# Designing a minibinder for archaeal translation initiation factor 2 subunit beta

The target is archaeal translation initiation factor 2 subunit beta.

Target sequence: MERVSLDEAEYEVFLDRAMSRLPKGISEWSRFDVPHAVVFIEGNRTTLRNFKEIVERLNRDPQHLLRFLARELATAGTIEGTRAIFQGNFSDSVFNKLIERYVQGYVICHECGRPDTKIKKEKRIQYLICEACGARSPVKHV

Starting binder: GRYATLALTADATPDQRELLDLLRARGHIDSPLTPDEGLVATFERVDGRTRPVRVRRVSAERAEAVARAYQ

This is the structural model for those sequences.
Amino acid sequence: MERVSLDEAEYEVFLDRAMSRLPKGISEWSRFDVPHAVVFIEGNRTTLRNFKEIVERLNRDPQHLLRFLARELATAGTIEGTRAIFQGNFSDSVFNKLIERYVQGYVICHECGRPDTKIKKEKRIQYLICEACGARSPVKHV
Amino acid sequence: GRYATLALTADATPDQRELLDLLRARGHIDSPLTPDEGLVATFERVDGRTRPVRVRRVSAERAEAVARAYQ
């Protein structure tokens, strides 16, 4: 196989083909999709309208995600029902980037890359605990 | 997308070695696995194309534990 000359599309097809030949040692394929942020801006306020849906898909504490977003946006945020409200004007794309960052830091297992994780506080340290591979990784407080 | 995780050790089968070669060709790993090492990789599949999302060199013991979870 020519390693260096493959374009990205060819490489991805060869990679998929190689993976389809593996009889063992690979997990079942599972779906993990995060909803895109749905945002409404009015005056100097931004409402993340589908906040609850996002939290539920990530299986995380709403306050944990809220604190992360508020910190990254450098503003105050509150939860109202199914929505989160922030001071300032922020676009859908800003939220999508921040949510992706949150997923990579606080949802995706640092060892195996699976999203089947939870956060547990032990003493003064928060850990990302992977239910798929058992890894325990310390994470920053939000 | 759809995600799957692969774990392997230095005792890789020929099919697993082909995958290692593909990963090495794009710089996801830079040297062969030693007997004390393993690899844990997560891939995303979209429309018949697969790309690595996370590739990590780990201890052989960790890789064996992950692989056992998928048997």

All structures and binding outcomes here are computational predictions, and none has been measured.

## The binder's strands and second helix

Round 1 makes V40K/R51Y/Y70R in the binder. V40 grazes the target's C112, R51 lies against its E12, and Y70 covers its G25, I26 and S27. The variant ranks far lower than the start. It cannot be placed reliably on the target, so the responsible substitution is unclear.

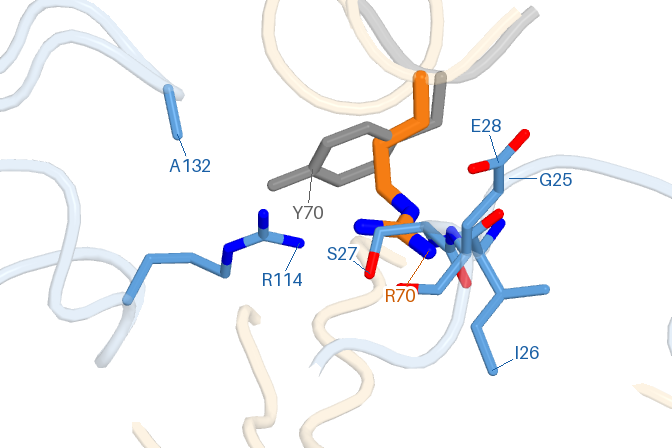
Y70R, overlaid on the earlier pose near target G25, I26 and S27, with the old side chain gray, the new one orange and target residues blue. Each close-up shows one of several predicted models, with close polar atoms joined by dashes; a bond that most other predictions lack is treated as absent in the text.

Round 2 tries E44M, replacing a strand 2 glutamate that only brushes the target's W29. This is predicted to improve binding and is carried forward. M44 rests against the target's E100, and the binder's first residue switches its backbone pairing from target F32 to V34. Removing a negative charge near E100 probably helps, and methionine can lie along that glutamate's aliphatic stem.

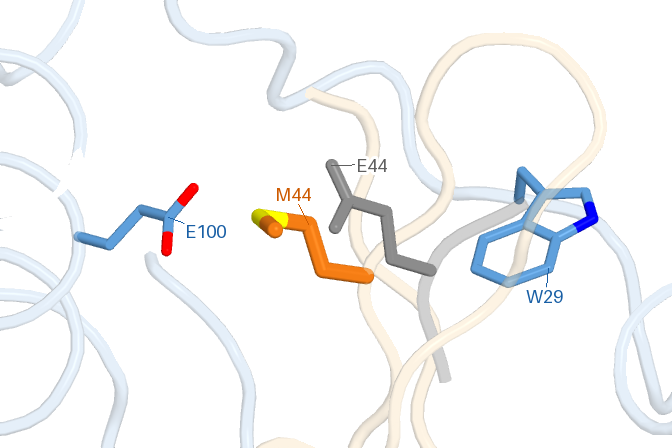
E44M with target W29 and E100.

In round 3, T5I/P52L/R62Y replaces a threonine against the target's G113, a proline against its L15 and an arginine salt-bridged to its E111. Predicted binding is much weaker than for the best design so far. With no dependable model of the complex, the cause stays open.

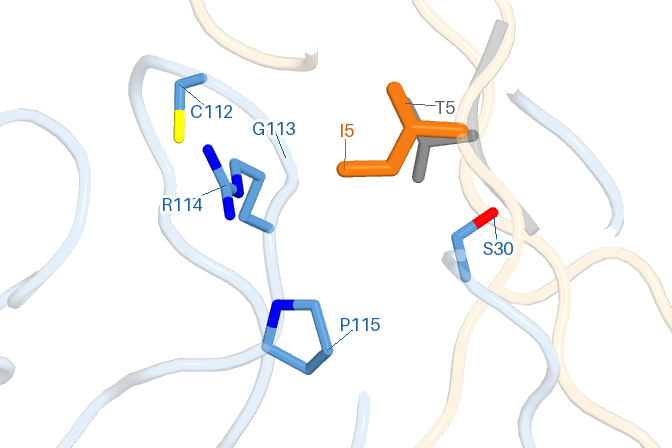
T5I near target C112, G113 and R114.

Round 4 brings G48N/R51K/P52N. Loop residue G48 skims the target's E12, V13 and D16, R51 touches its E12 and pairs with its E100, and P52 meets its L15. The design ranks lower. N52 hydrogen-bonds to target Y11, but N48 finds no lasting partner and K51 loses the E100 salt bridge. Lysine keeps the charge, yet may lack the reach to serve both glutamates.

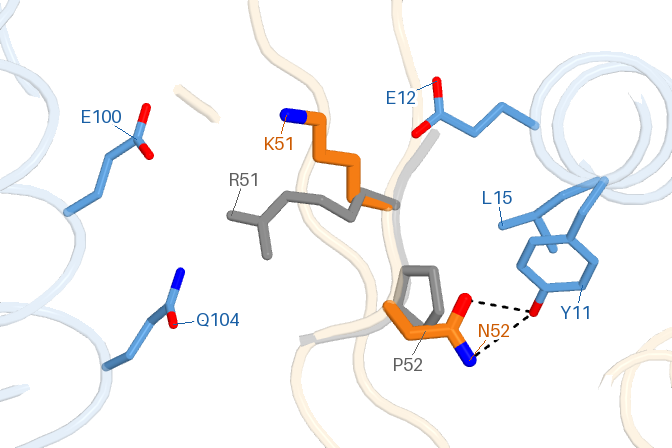
R51K/P52N with target Y11, E12, L15 and E100.

## The first strand and first helix

Round 5 tests G1P/L19I/R62A. G1 hydrogen-bonds to the target's D33 and V34, L19 sits against its L15 and M19, and R62 pairs with its E111. The variant is predicted to bind more tightly, and all three substitutions stay. P1 keeps the V34 backbone bond and adds nonpolar contact there, while I19 settles against target A18, M19 and L22. A62 has no regular partner, so that salt bridge seems dispensable. Better packing may explain the gain, though no substitution is isolated.

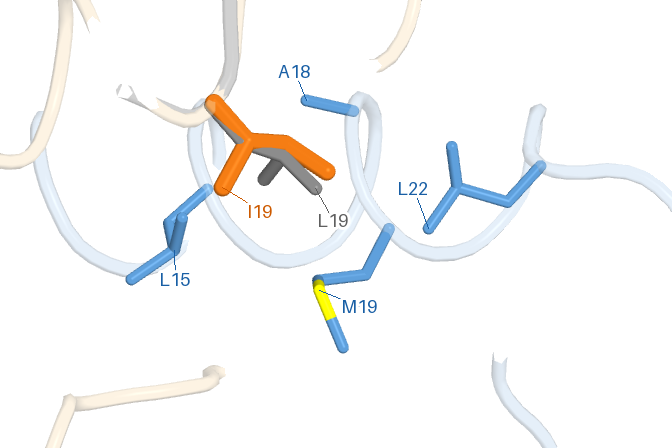
L19I with target L15, A18, M19 and L22.

Round 6 makes Y3K alone. The tyrosine bonds through its backbone to the target's S30 and nestles against its F32, V103 and I108. The design ranks far lower, and no convincing bound arrangement emerges. A flexible, charged lysine is probably a poor replacement for a ring in this hydrophobic patch, which may anchor the whole strand.

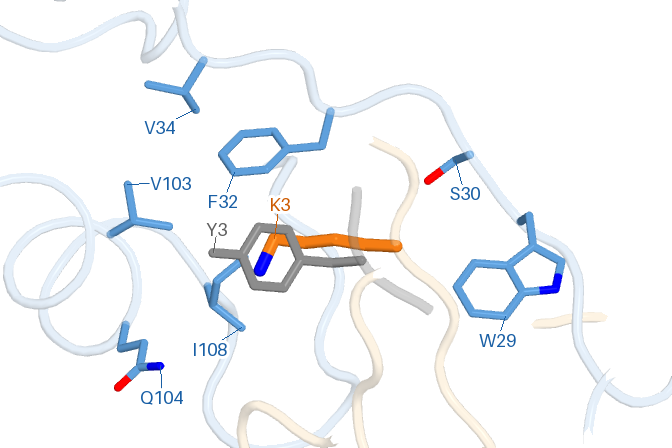
Y3K beside target S30, F32, V103 and I108.

Round 7 combines I19M/P52N/A69R. I19 contacts the target's A18, M19 and L22, P52 is at the fringe of its Y11 and L15, and A69 makes a backbone hydrogen bond to its R114. Together these are predicted to impair binding severely, leaving the binder's placement uncertain. An arginine next to R114 could be repelled, but the trio cannot be untangled here.

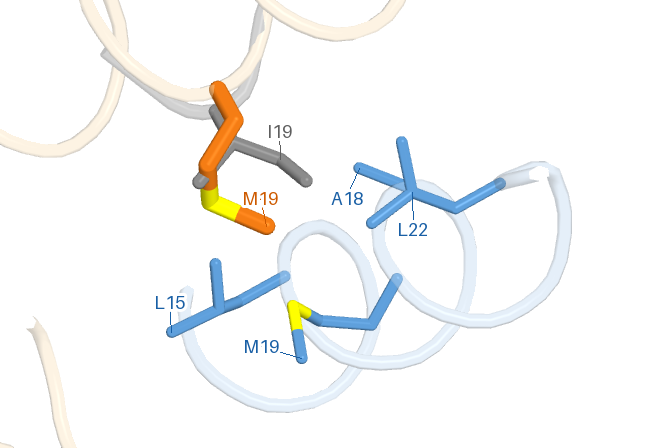
I19M, overlaid on the earlier pose, with target L15, A18, M19 and L22.

Round 8 introduces R2F/T42H/R45Y. R2 forms a salt bridge with the target's D33, T42 lightly meets its I108 and G113, and R45 pairs with its D16 while leaning on its W29. Predicted binding is far weaker, with no trustworthy complex to inspect. Aromatic rings cannot supply the positive charge that suits these aspartates, which plausibly contributes.

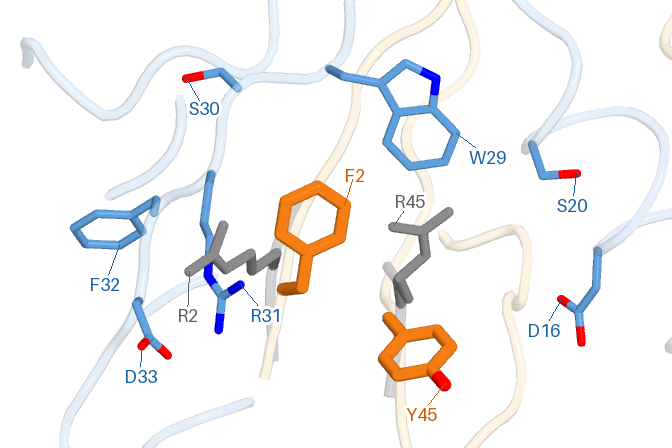
R2F/R45Y near target D16, W29 and D33.

## The third strand and its neighbors

Round 9 is T50V/R54S/R56V. T50 bonds backbone to backbone with the target's E12, lies among its L15, D16 and W29, and hydrogen-bonds to D16. R54 reaches the target's Q104 backbone and H110, and R56 forms a salt bridge with its E111. The variant ranks far lower. V50 keeps the packing and backbone bond, but has no hydroxyl for D16, while S54 and V56 hardly reach the target. Any of these lost polar contacts could matter.

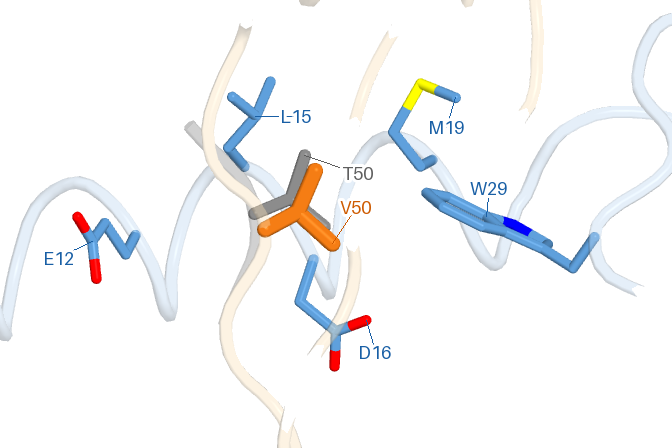
T50V with target E12, L15, D16 and W29.

In round 10, R2K/T50I/A69Q alters the binder's partners for target D33, D16 and R114, respectively. This design is predicted to bind much more weakly. K2 still touches D33 but without the salt bridge. I50 adds contact with target M19 while losing the hydrogen bonds to E12 and D16, and Q69 keeps its backbone bond and reaches target C112. The extra packing apparently cannot repay the polar losses.

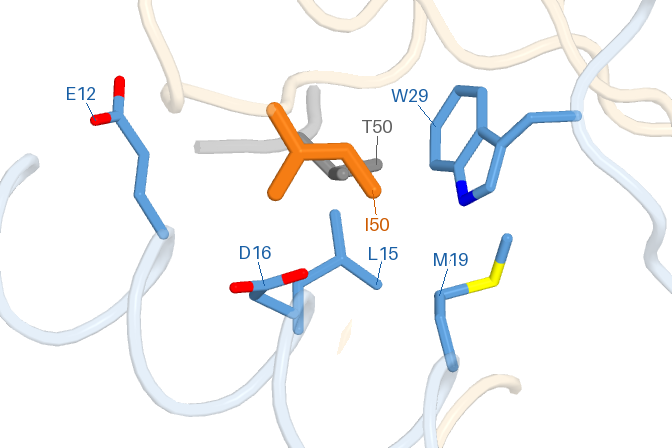
T50I with target E12, D16, M19 and W29.

Round 11 tries T50P/R54S/Y70F. T50 and R54 hold the contacts described above, and Y70 now lies along the target's R114, hydrogen-bonding to the backbone there and at C112. Predicted binding is again much weaker. The binder shifts, F70 loses regular contact, S54 just skims target I108, and P1 lets go of target V34. Proline has neither a backbone NH nor a hydroxyl, and phenylalanine lacks tyrosine's hydroxyl, so missing hydrogen bonds are a likely cause.

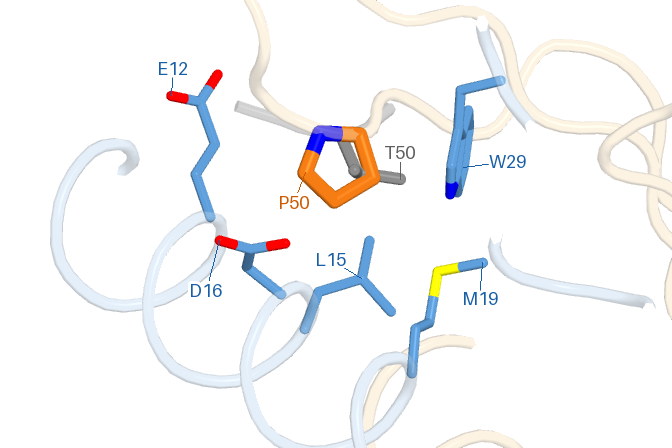
T50P with target E12, L15, D16 and W29, the old binder overlaid on the new pose.

## The helices and the ends of the sheet

Round 12 makes I19L/R26S/R56V. I19 sits against the target's A18, M19 and L22, R26 lies over its Y11 and bonds to its D7 backbone, and R56 engages its E111. The design ranks far lower. L19 keeps the same neighbors and S26 hydrogen-bonds to Y11, but the D7 bond disappears and V56 loses touch with the target. The missing arginines look more suspect than the leucine.

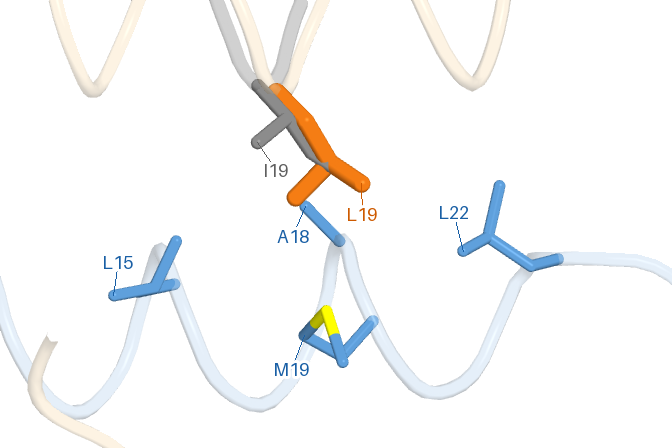
I19L with target A18, M19 and L22.

Round 13 isolates I19M, at that same site against target A18, M19 and L22. It is predicted to impair binding. Methionine keeps those neighbors and adds target L15, so the contacts do not explain the drop. Its greater flexibility may make it costlier to hold in place.

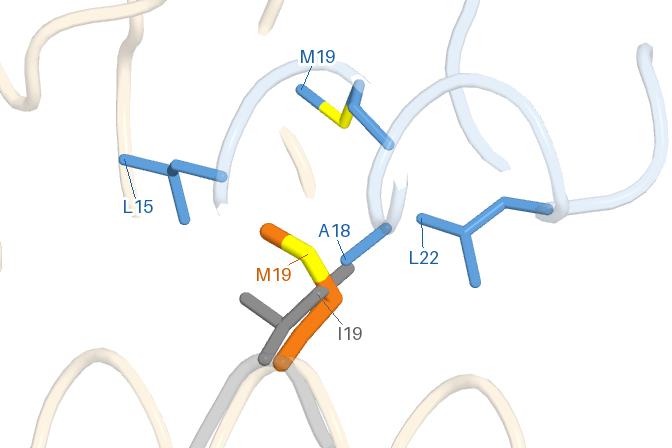
I19M with target L15, A18, M19 and L22.

Round 14 tests A4N/E18R/A69I. A4 touches the target's W29, E18 contacts its A18 and pairs with its R21, and A69 offers a backbone bond to its R114. Predicted binding is stronger, and this becomes the best design so far. N4 spans target M19 and W29, while I69 fits against target C112, R114, A132 and C133. R18 stays against A18 but gives up the salt bridge. Filling the space around the former alanines probably helps, though the credit cannot be divided.

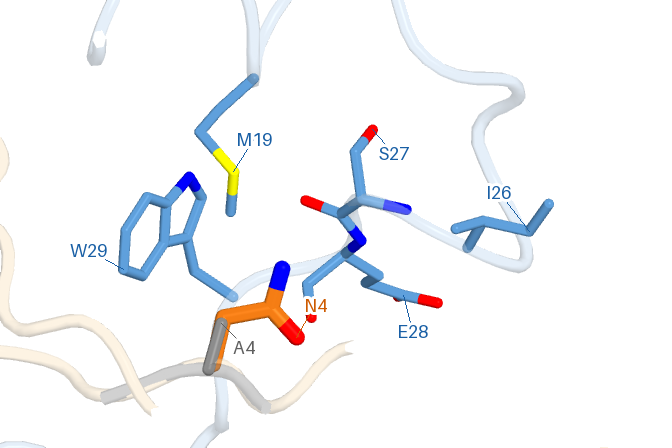
A4N with target M19 and W29.

Round 15 applies P1G, removing the proline that lies against the target's V34 and bonds to its backbone. The variant ranks about the same, and P1 is retained. G1 hydrogen-bonds to target D33 instead. The terminus seems tolerant, suggesting that the gain in round 5 owed more to the other substitutions.

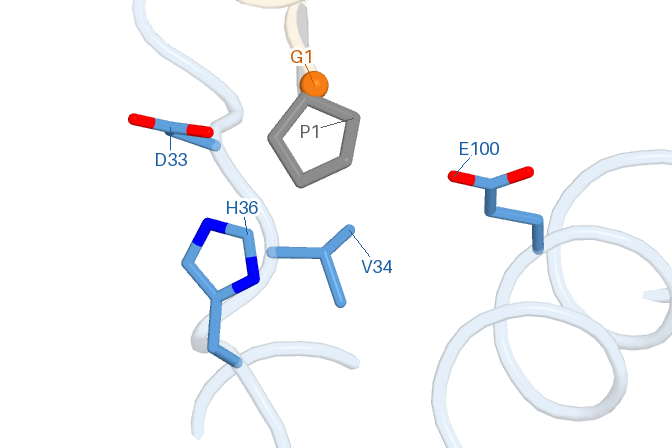
P1G with target D33 and V34.

Round 16 makes D15N/T50E/R56G. D15 forms a salt bridge with the target's R21, T50 bonds to its E12 and D16, and R56 contacts its E111. The design ranks far lower and yields no credible docked structure. A glutamate between E12 and D16 would probably be repelled, and the other substitutions remove charges that complement the target.

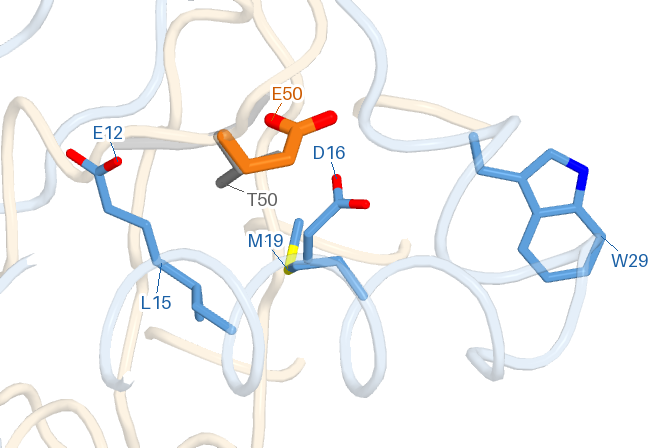
T50E near target E12, L15, D16 and W29.

Round 17 combines R2E/M44E/I69A. R2 pairs with the target's D33 and touches its W29 and S30, M44 rests on its E100, and I69 sits among its C112, R114, A132 and C133. The variant is predicted to bind far more weakly. E2 turns to target W29, S30 and R31, while E44 and A69 make only glancing contact. Negative charge near D33 and E100, along with lost packing at position 69, probably accounts for this.

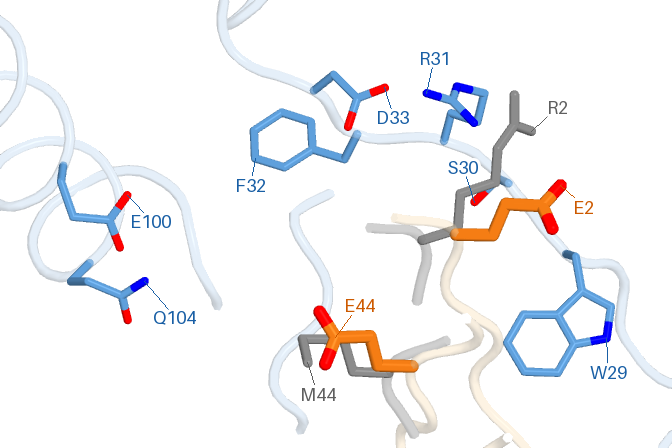
R2E/M44E with target W29, R31, D33 and E100.

## What this target wants from a binder

The best design overall comes from round 14 and carries G1P/A4N/E18R/L19I/E44M/R62A/A69I. It ranks far higher than the start, with a confidently predicted interface.

Final binder: PRYNTLALTADATPDQRRILDLLRARGHIDSPLTPDEGLVATFMRVDGRTRPVRVRRVSAEAAEAVARIYQ

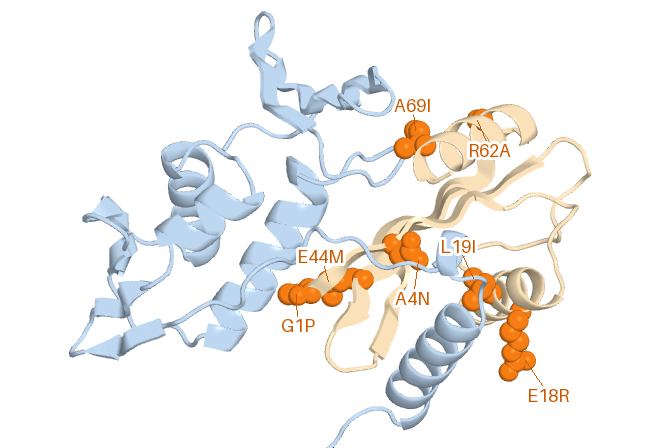
The final complex, with the target pale blue, the binder pale orange and side chains that differ from the start as orange spheres.

The predictions favor a first strand paired with the target's backbone at S30 and V34, with tyrosine at binder position 3 against target F32, V103 and I108. They favor methionine over glutamate at 44, and isoleucine over methionine at 19, where the binder's first helix meets target A18 and M19. Those preferences rest on single substitutions, as does the tolerance for glycine or proline at position 1.

The remaining evidence comes from combined substitutions and is less certain. Binder position 50 appears to need threonine, which fits against target L15 and W29 while bonding to E12 and D16. The predictions favor arginines at 2, 45, 51 and 56, facing target D33, D16, E100 and E111, and at 26 and 54, where they can reach the target's backbone. Near target C112 and R114, they favor isoleucine at 69 and tyrosine at 70.

They disfavor lysine in the hydrophobic site at position 3, acidic side chains facing the target's carboxylates, and trading the hydrogen bonds at 50 for nonpolar contact. Not every salt bridge needs preserving, since those at binder positions 18 and 62 are lost in designs that rank higher.